# A minibinder for a putative fimbrial usher of Klebsiella pneumoniae

The target is a putative fimbrial usher from Klebsiella pneumoniae.

Target sequence: MSNFWGAVHPTRGAIVRAEYKTAIGHRVLMTLTRPGGKPVPFGAMASLLKSEENASIVGDGGEVLLSGLPQKGTLQVKWGNGQGQETTCRADYIAHKSAGASGLWNATSVCQ

Starting binder: MEIYELKQGKRTIRLRKVIKKGKTKYTVIAAFDKNGKELEDYAKNFPGQLLKIDEEFYGIRKIQ

Co-folded model of the target and the binder:
Amino acid sequence: MSNFWGAVHPTRGAIVRAEYKTAIGHRVLMTLTRPGGKPVPFGAMASLLKSEENASIVGDGGEVLLSGLPQKGTLQVKWGNGQGQETTCRADYIAHKSAGASGLWNATSVCQ
Amino acid sequence: MEIYELKQGKRTIRLRKVIKKGKTKYTVIAAFDKNGKELEDYAKNFPGQLLKIDEEFYGIRKIQ
């Protein structure tokens, strides 16, 4: 369980009660492929390697929007076949701003 | 309960909203193909996983 930081502070900053320990991150539209060029399958779960707090579902074409991400990092991606077997892979990414004013970032990565 | 859906390509994913520590998360209940037929055992790929889904981007809507 998290150490909730909202109880008391010695005025080390006016906003300690509202402080969140997660980095302020980016909305990154990932396109994830597997070795050989096939997309990561629909329905896979993608998250940062060390944290599932921002996990989301990979859609068609290997696309998934993840929020709260650093500009670069490593994802863990996993999916099953509904019969107890699970496949995982890891994808290193570097996100780039998309053209436009959406505030959206893009990355393409191979998940292996 | 509170049931939501989103579309991913030709498929629909059915979700249940969960509030955890003031944050909105989702669990997967089911998925359906383009014809509305339930994909067998799809939810078993997400045993108890809480997902953060960008509601604006995916256009999640409450249903039933």

Every structure and binding outcome here is a computed prediction, not a measurement.

## The second strand and the interface loops

The first mutant carries I13M, and no effect on affinity is expected. In the binder's second strand, I13 rests against target F42 and I57, and methionine keeps both partners. Binder F46 meanwhile exchanges target I57 for K78 and W79. One sizeable hydrophobic side chain apparently serves as well as the other, and the starting sequence remains the working design, the one on which each new mutant is built.

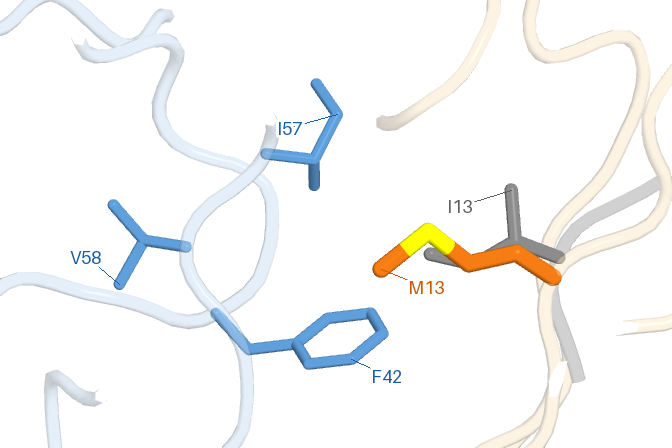
I13M beside target F42, I57 and V58, with the old side chain in gray, the new one in orange and target residues in blue. These views use one predicted model apiece and draw its polar contacts as dashes; the text follows the consensus of the predictions, so the two can differ.

With K10Q/L51T, the complex is likely looser than with the working design. Binder K10 only grazes target D60, whereas binder L51 lies against target A55 and I57. The mutant cannot be placed reliably, so its contacts are unknown. A shorter, more polar threonine would plausibly cover that hydrophobic patch less well, although the two mutations are not tested apart.

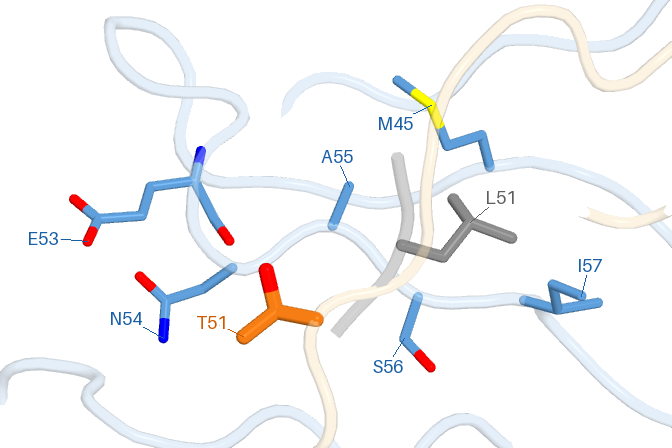
L51T overlaid on the earlier design's pose, near target M45, A55, S56 and I57.

Predicted engagement of the target by the K52H/I53L/F57E mutant wanes. In the working design, K52 touches target N54 and pairs its backbone with that of target A55, I53 makes only marginal contact, and F57 leans on target L29 and L65. No dependable binding mode emerges for the mutant. Placing a carboxylate against two leucines is a reasonable suspect, but either accompanying mutation could contribute.

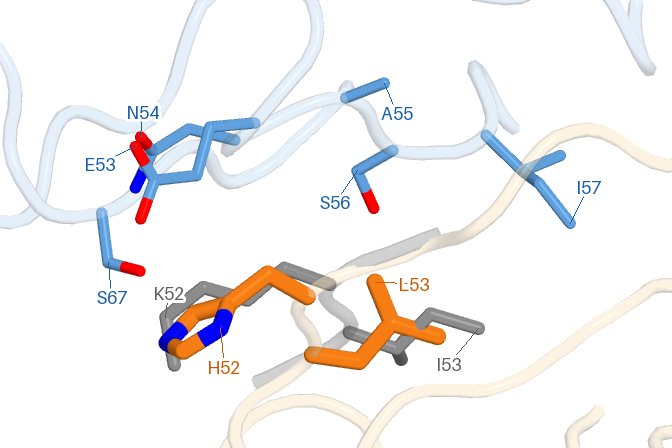
K52H and I53L overlaid on the earlier design's pose, alongside target N54, A55, S56 and I57.

Introducing G9Y/R11F into the binder lowers its predicted affinity. Binder R11 lies against target F42 and forms a salt bridge with target D60, which binder G9 just brushes. Phenylalanine could still meet the aromatic ring but offers the carboxylate no polar partner, and tyrosine may strain a turn that suits glycine. Both ideas are inferences, because the mutant's position on the target is uncertain.

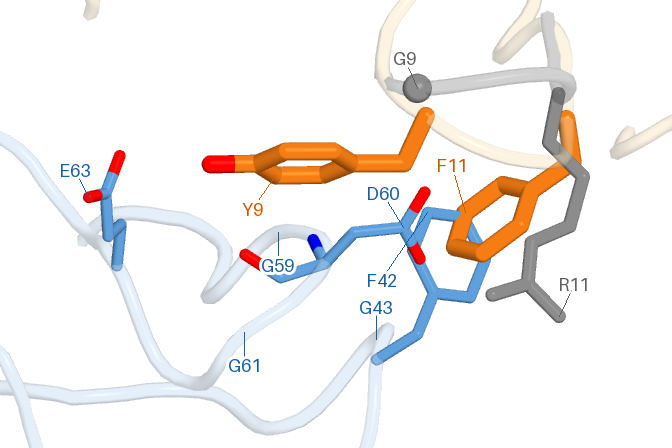
G9Y and R11F overlaid on the earlier design's pose, near target F42, G59, D60 and E63.

After D54Q, modelled binding moves downward relative to the working design. Binder D54 forms a salt bridge with target R27 and also touches target L65. Glutamine is longer and neutral, and the mutant finds no well-defined placement. As this is a single mutation, it suggests that a short acidic side chain facing the arginine helps anchor the loop.

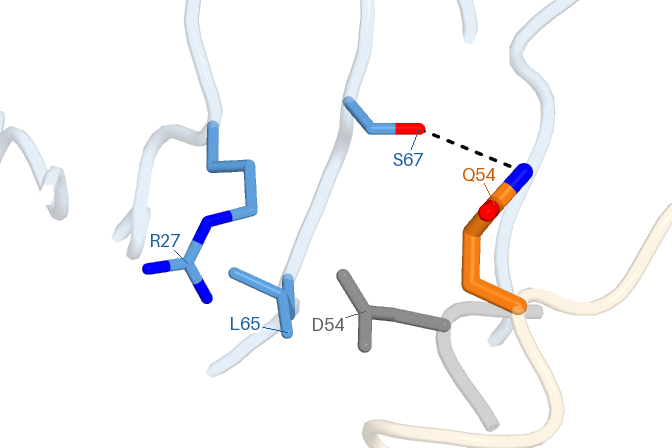
D54Q with target R27, L65 and S67.

The expected effect of R11H on affinity is beneficial. Histidine keeps the contact with target F42 and replaces the salt bridge to target D60 with a hydrogen bond. Its compact ring may satisfy both neighbors while giving up less freedom of movement than a long arginine does. R11H enters the working design.

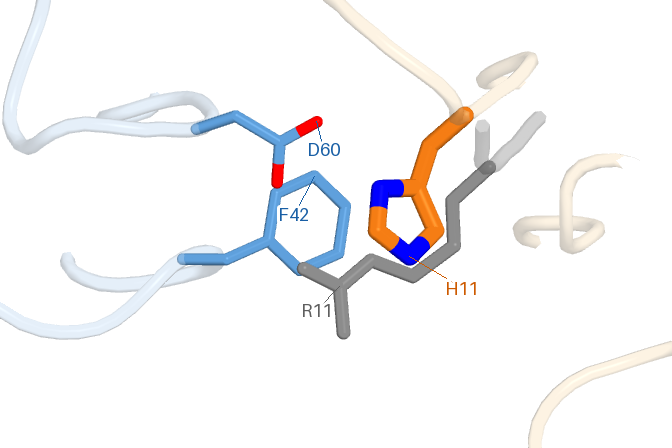
R11H with target F42 and D60.

## The helix and the loop that follows it

The binder bearing N45Q likely forms a tighter complex than the working design. From the binder's helix, N45 scarcely reaches target G43 and G80. Glutamine, longer by one methylene, settles against G80 and hydrogen bonds to its backbone. Binder Y42 gains a hydrogen bond to the backbone of target G43 but leaves target F42, and binder F46 loses touch with G43. The extra reach probably lets the amide use main chain left accessible by a glycine, and N45Q is carried forward.

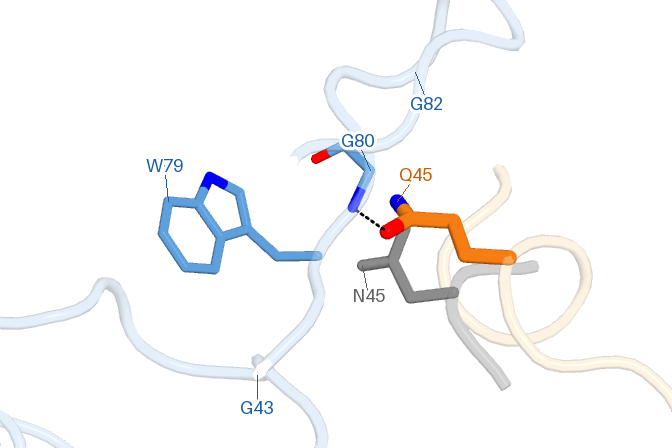
N45Q among target G43, W79, G80 and G82.

Engagement by the K10F/F46D/D54H mutant is predicted to wane sharply. The backbone hydrogen bond from binder position 10 to target D60 disappears. Binder F46, which now covers target M45, K78 and W79, gives way to an aspartate that only pairs with K78. Binder H54 still touches target L65 but lacks the salt bridge to target R27.

Elsewhere, new hydrogen bonds from binder Q8, G9 and D41 accompany other losses, including the link from binder H11 to target D60 and the salt bridge from binder K25 to target E53. No single mutation can be blamed, although the result agrees with D54Q on the value of that aspartate.

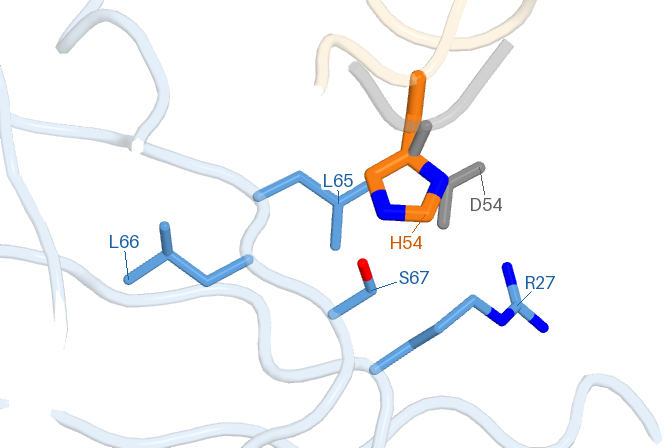
D54H with target R27, L65, L66 and S67.

Introducing K10D/L51A/K52R greatly lowers predicted affinity. In the working design, L51 spreads across target M45, A55, S56 and I57, a surface that alanine is too small to cover. Aspartate at binder position 10 would bring a negative charge near target D60, while arginine at position 52 could in principle keep the backbone pairing with target A55. The mutant has no trustworthy bound structure, so lost packing and charge repulsion remain only candidate explanations.

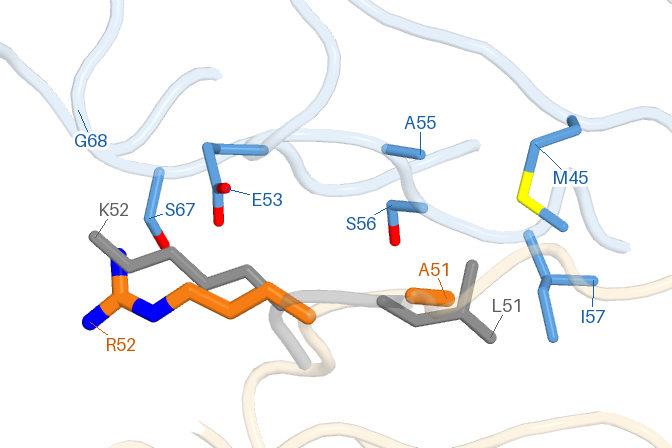
L51A and K52R near target M45, E53, A55, S56 and I57.

With L51K alone, modelled binding moves steeply downward. The leucine's contacts with target M45, A55, S56 and I57 give way to an arrangement too uncertain to interpret. Lysine has ample length, but it would probably have to bury a charge to occupy the same site. This isolates position 51 as sensitive and fits the threonine and alanine mutants in suggesting a need for both bulk and nonpolar character.

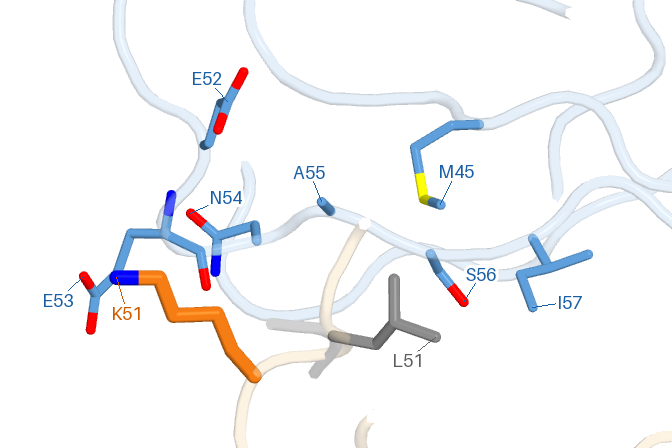
L51K overlaid on the earlier design's pose, near target M45, E52, A55 and I57.

For I13V/Q49E, the expected effect on affinity is detrimental. The smaller valine keeps target F42 but no longer reaches target I57. Binder E49 retains the glutamine's contact with target M45 and adds a salt bridge to target K78, while binder K52 loses its hold on target N54. The new ion pair is not enough to favor the mutant, and the cost could lie in reduced packing, in the glutamate itself, or in both.

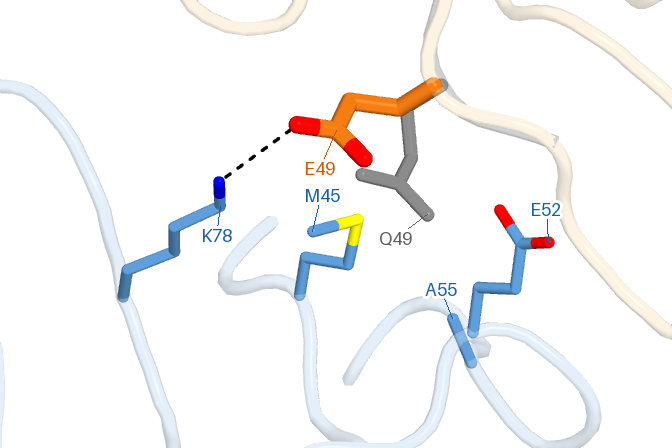
Q49E with target M45, E52, A55 and K78.

The complex formed with Q45H is likely much looser than with the working design. Histidine still touches target G80 but does not make the glutamine's hydrogen bond to its backbone. Taken with the earlier asparagine, this suggests that the site needs a donor with suitable reach and orientation, which a flexible glutamine supplies more readily than a rigid ring.

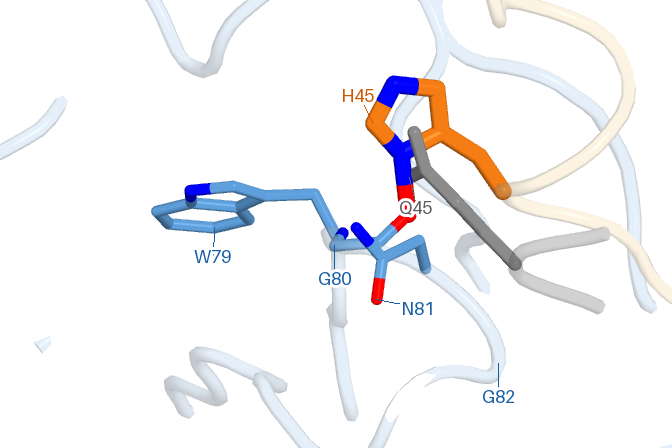
Q45H beside target W79, G80, N81 and G82.

## The first and third strands

Predicted engagement of the target by the Q8Y mutant intensifies. In the binder's first strand, Q8 touches target G59 and hydrogen bonds to the backbone of target I57. Tyrosine preserves both interactions and extends the packing to target F42, I57 and V58. The ring seems to bury more nonpolar surface without sacrificing the polar contact. Q8Y joins R11H and N45Q in the working design.

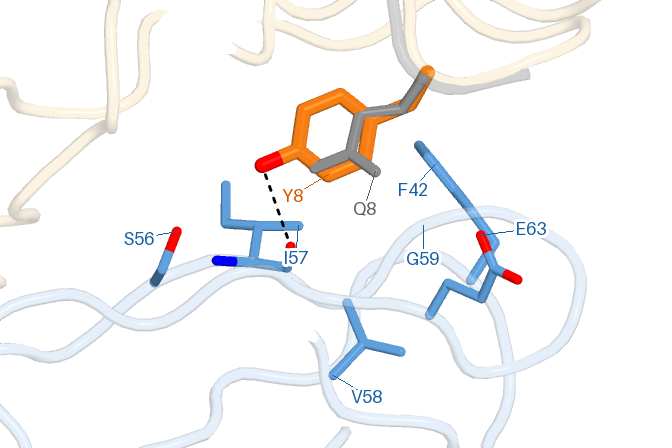
Q8Y among target F42, I57, V58, G59 and E63.

Introducing K25F lowers the binder's predicted affinity. From the third strand, K25 holds target E53 through both a salt bridge and a hydrogen bond to its backbone. Phenylalanine can make neither and only skims the glutamate, so this acidic target loop appears better matched by a positively charged donor.

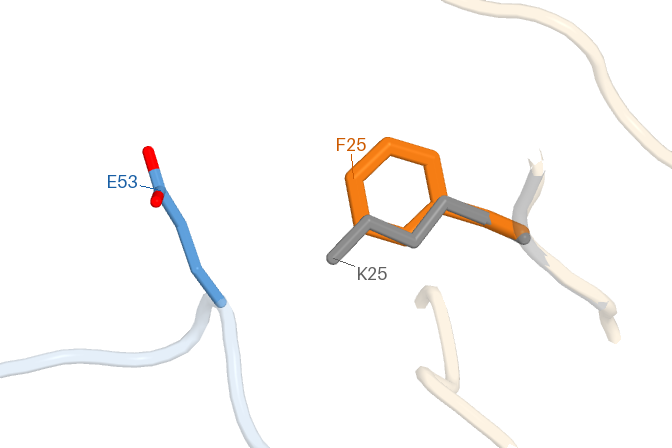
K25F next to target E53.

## Around the helix and at the margins

After L6F/Y42V, modelled binding moves upward. Binder position 6 has no persistent contact with the target as either residue. On the helix, valine gives up the tyrosine's packing and hydrogen bond at target G43 and meets target F42 instead. Binder Q45 now bonds to the G43 backbone, and binder Y8 gains hydrogen bonds to the backbone of target G59 and E63. Against this, binder I13 loses target I57 and binder F57 loses target L29.

A smaller residue at position 42 may let its neighbors seat better, although an indirect effect of F6 cannot be excluded. Both mutations are retained.

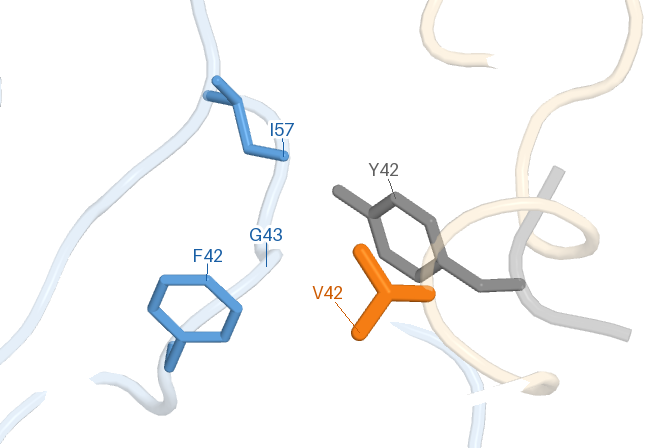
Y42V with target F42, G43 and I57.

For T24I/Q49K, no effect on affinity is expected. Binder position 24 makes no lasting contact before or after mutation, and K49 rests on target M45 as glutamine does. Nearby, binder V42 picks up target G43, and binder F46 trades target K78 for I57. The added charge finds no partner in this model, which may explain the lack of change. Neither mutation is kept.

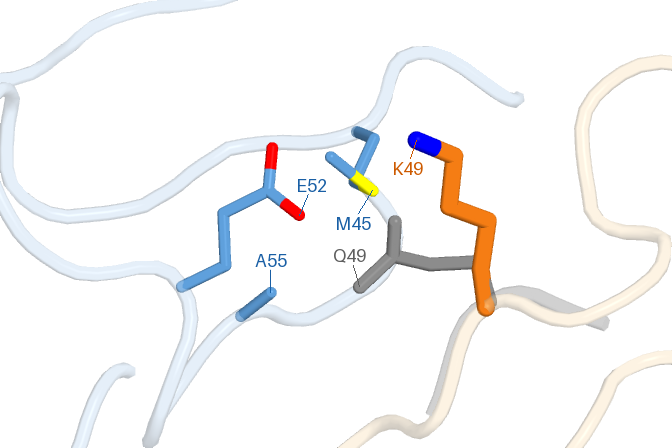
Q49K near target M45, E52 and A55.

The binder bearing F46L likely forms a looser complex than the working design. The phenylalanine spans target M45, K78 and W79, whereas leucine keeps M45, gains target I57 and lets go of the other two. Hydrophobicity alone thus seems insufficient here, and a broad aromatic ring probably fills the space more completely.

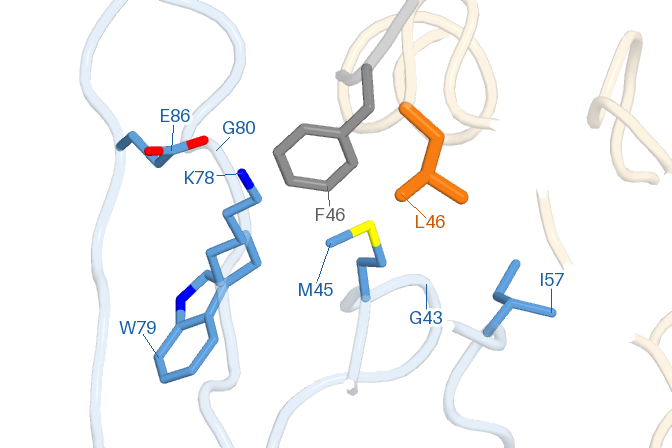
F46L among target M45, I57, K78 and W79.

Engagement by the P47K/Q49K/I60L mutant is predicted to intensify. Binder positions 47 and 60 lack stable target contacts in either form, but K49 now adds a salt bridge with target E52 to its packing on target M45. Binder Q45 gains a hydrogen bond to the backbone of target K78. Binder V42 and F46 both move onto target G43, leaving target F42 and K78 respectively.

Since Q49K brings no gain alongside T24I, its setting seems to matter. Replacing the proline may free the loop to aim the lysine at the glutamate, but no mutant separates that effect from I60L. All three mutations are kept.

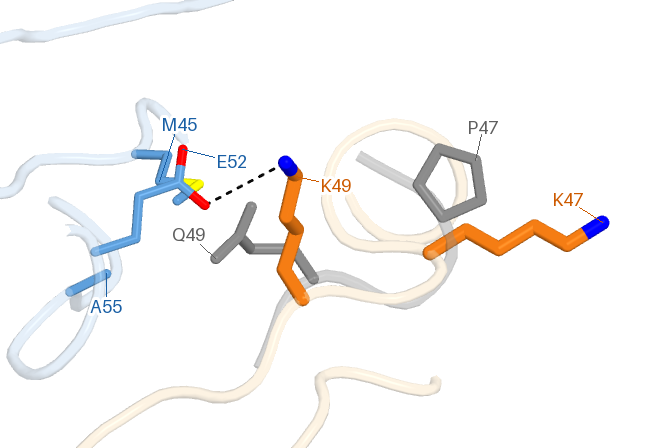
P47K and Q49K near target M45, E52 and A55.

## The interface as a whole

The best design overall carries L6F/Q8Y/R11H/Y42V/N45Q/P47K/Q49K/I60L. It is predicted to bind far better than the starting binder, and its interface is modelled with confidence.

Final binder: MEIYEFKYGKHTIRLRKVIKKGKTKYTVIAAFDKNGKELEDVAKQFKGKLLKIDEEFYGLRKIQ

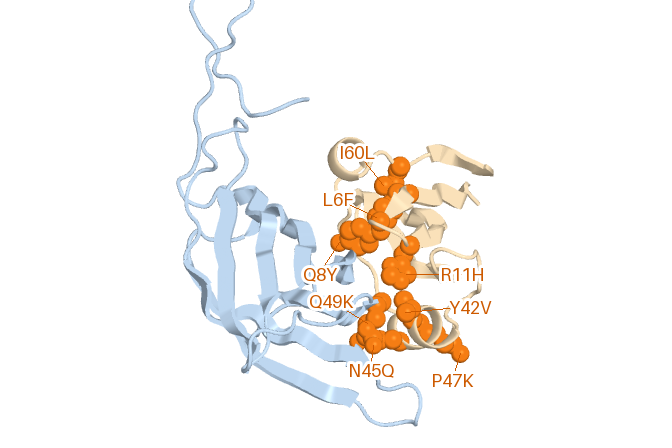
The final complex, with the target in pale blue, the binder in pale orange and side chains that differ from the start as orange spheres.

The predictions favor a binder that covers the nonpolar surface around target F42, M45, A55 and I57 with substantial side chains: tyrosine at binder position 8, phenylalanine at 46, leucine at 51, and isoleucine or methionine at 13. They also favor hydrogen bonds to accessible target backbone, made by that tyrosine and by a glutamine at position 45 that reaches target G43, K78 and G80. A small valine is accommodated at position 42, at least in company with L6F.

Around this center, the preferred residues complement the target's charges. Binder H11 meets target D60, binder K23 and K25 meet target E53, and binder D54 meets target R27. Lysine at position 49 can pair with target E52, though it does so only alongside P47K/I60L. The backbone pairing of binder K52 with target A55 and the packing of binder F57 and Y58 on target L65 are present in both the starting and final designs, but are never tested singly.

The predictions argue most strongly against lysine at binder position 51 and histidine at 45. They also disfavor removing the acid at 54, replacing the lysine at 25 with an aromatic ring, and reducing the ring at 46 to leucine. Small residues at 51 and acids at 46 or 57 are probably best avoided too, although that evidence comes only from combined mutations.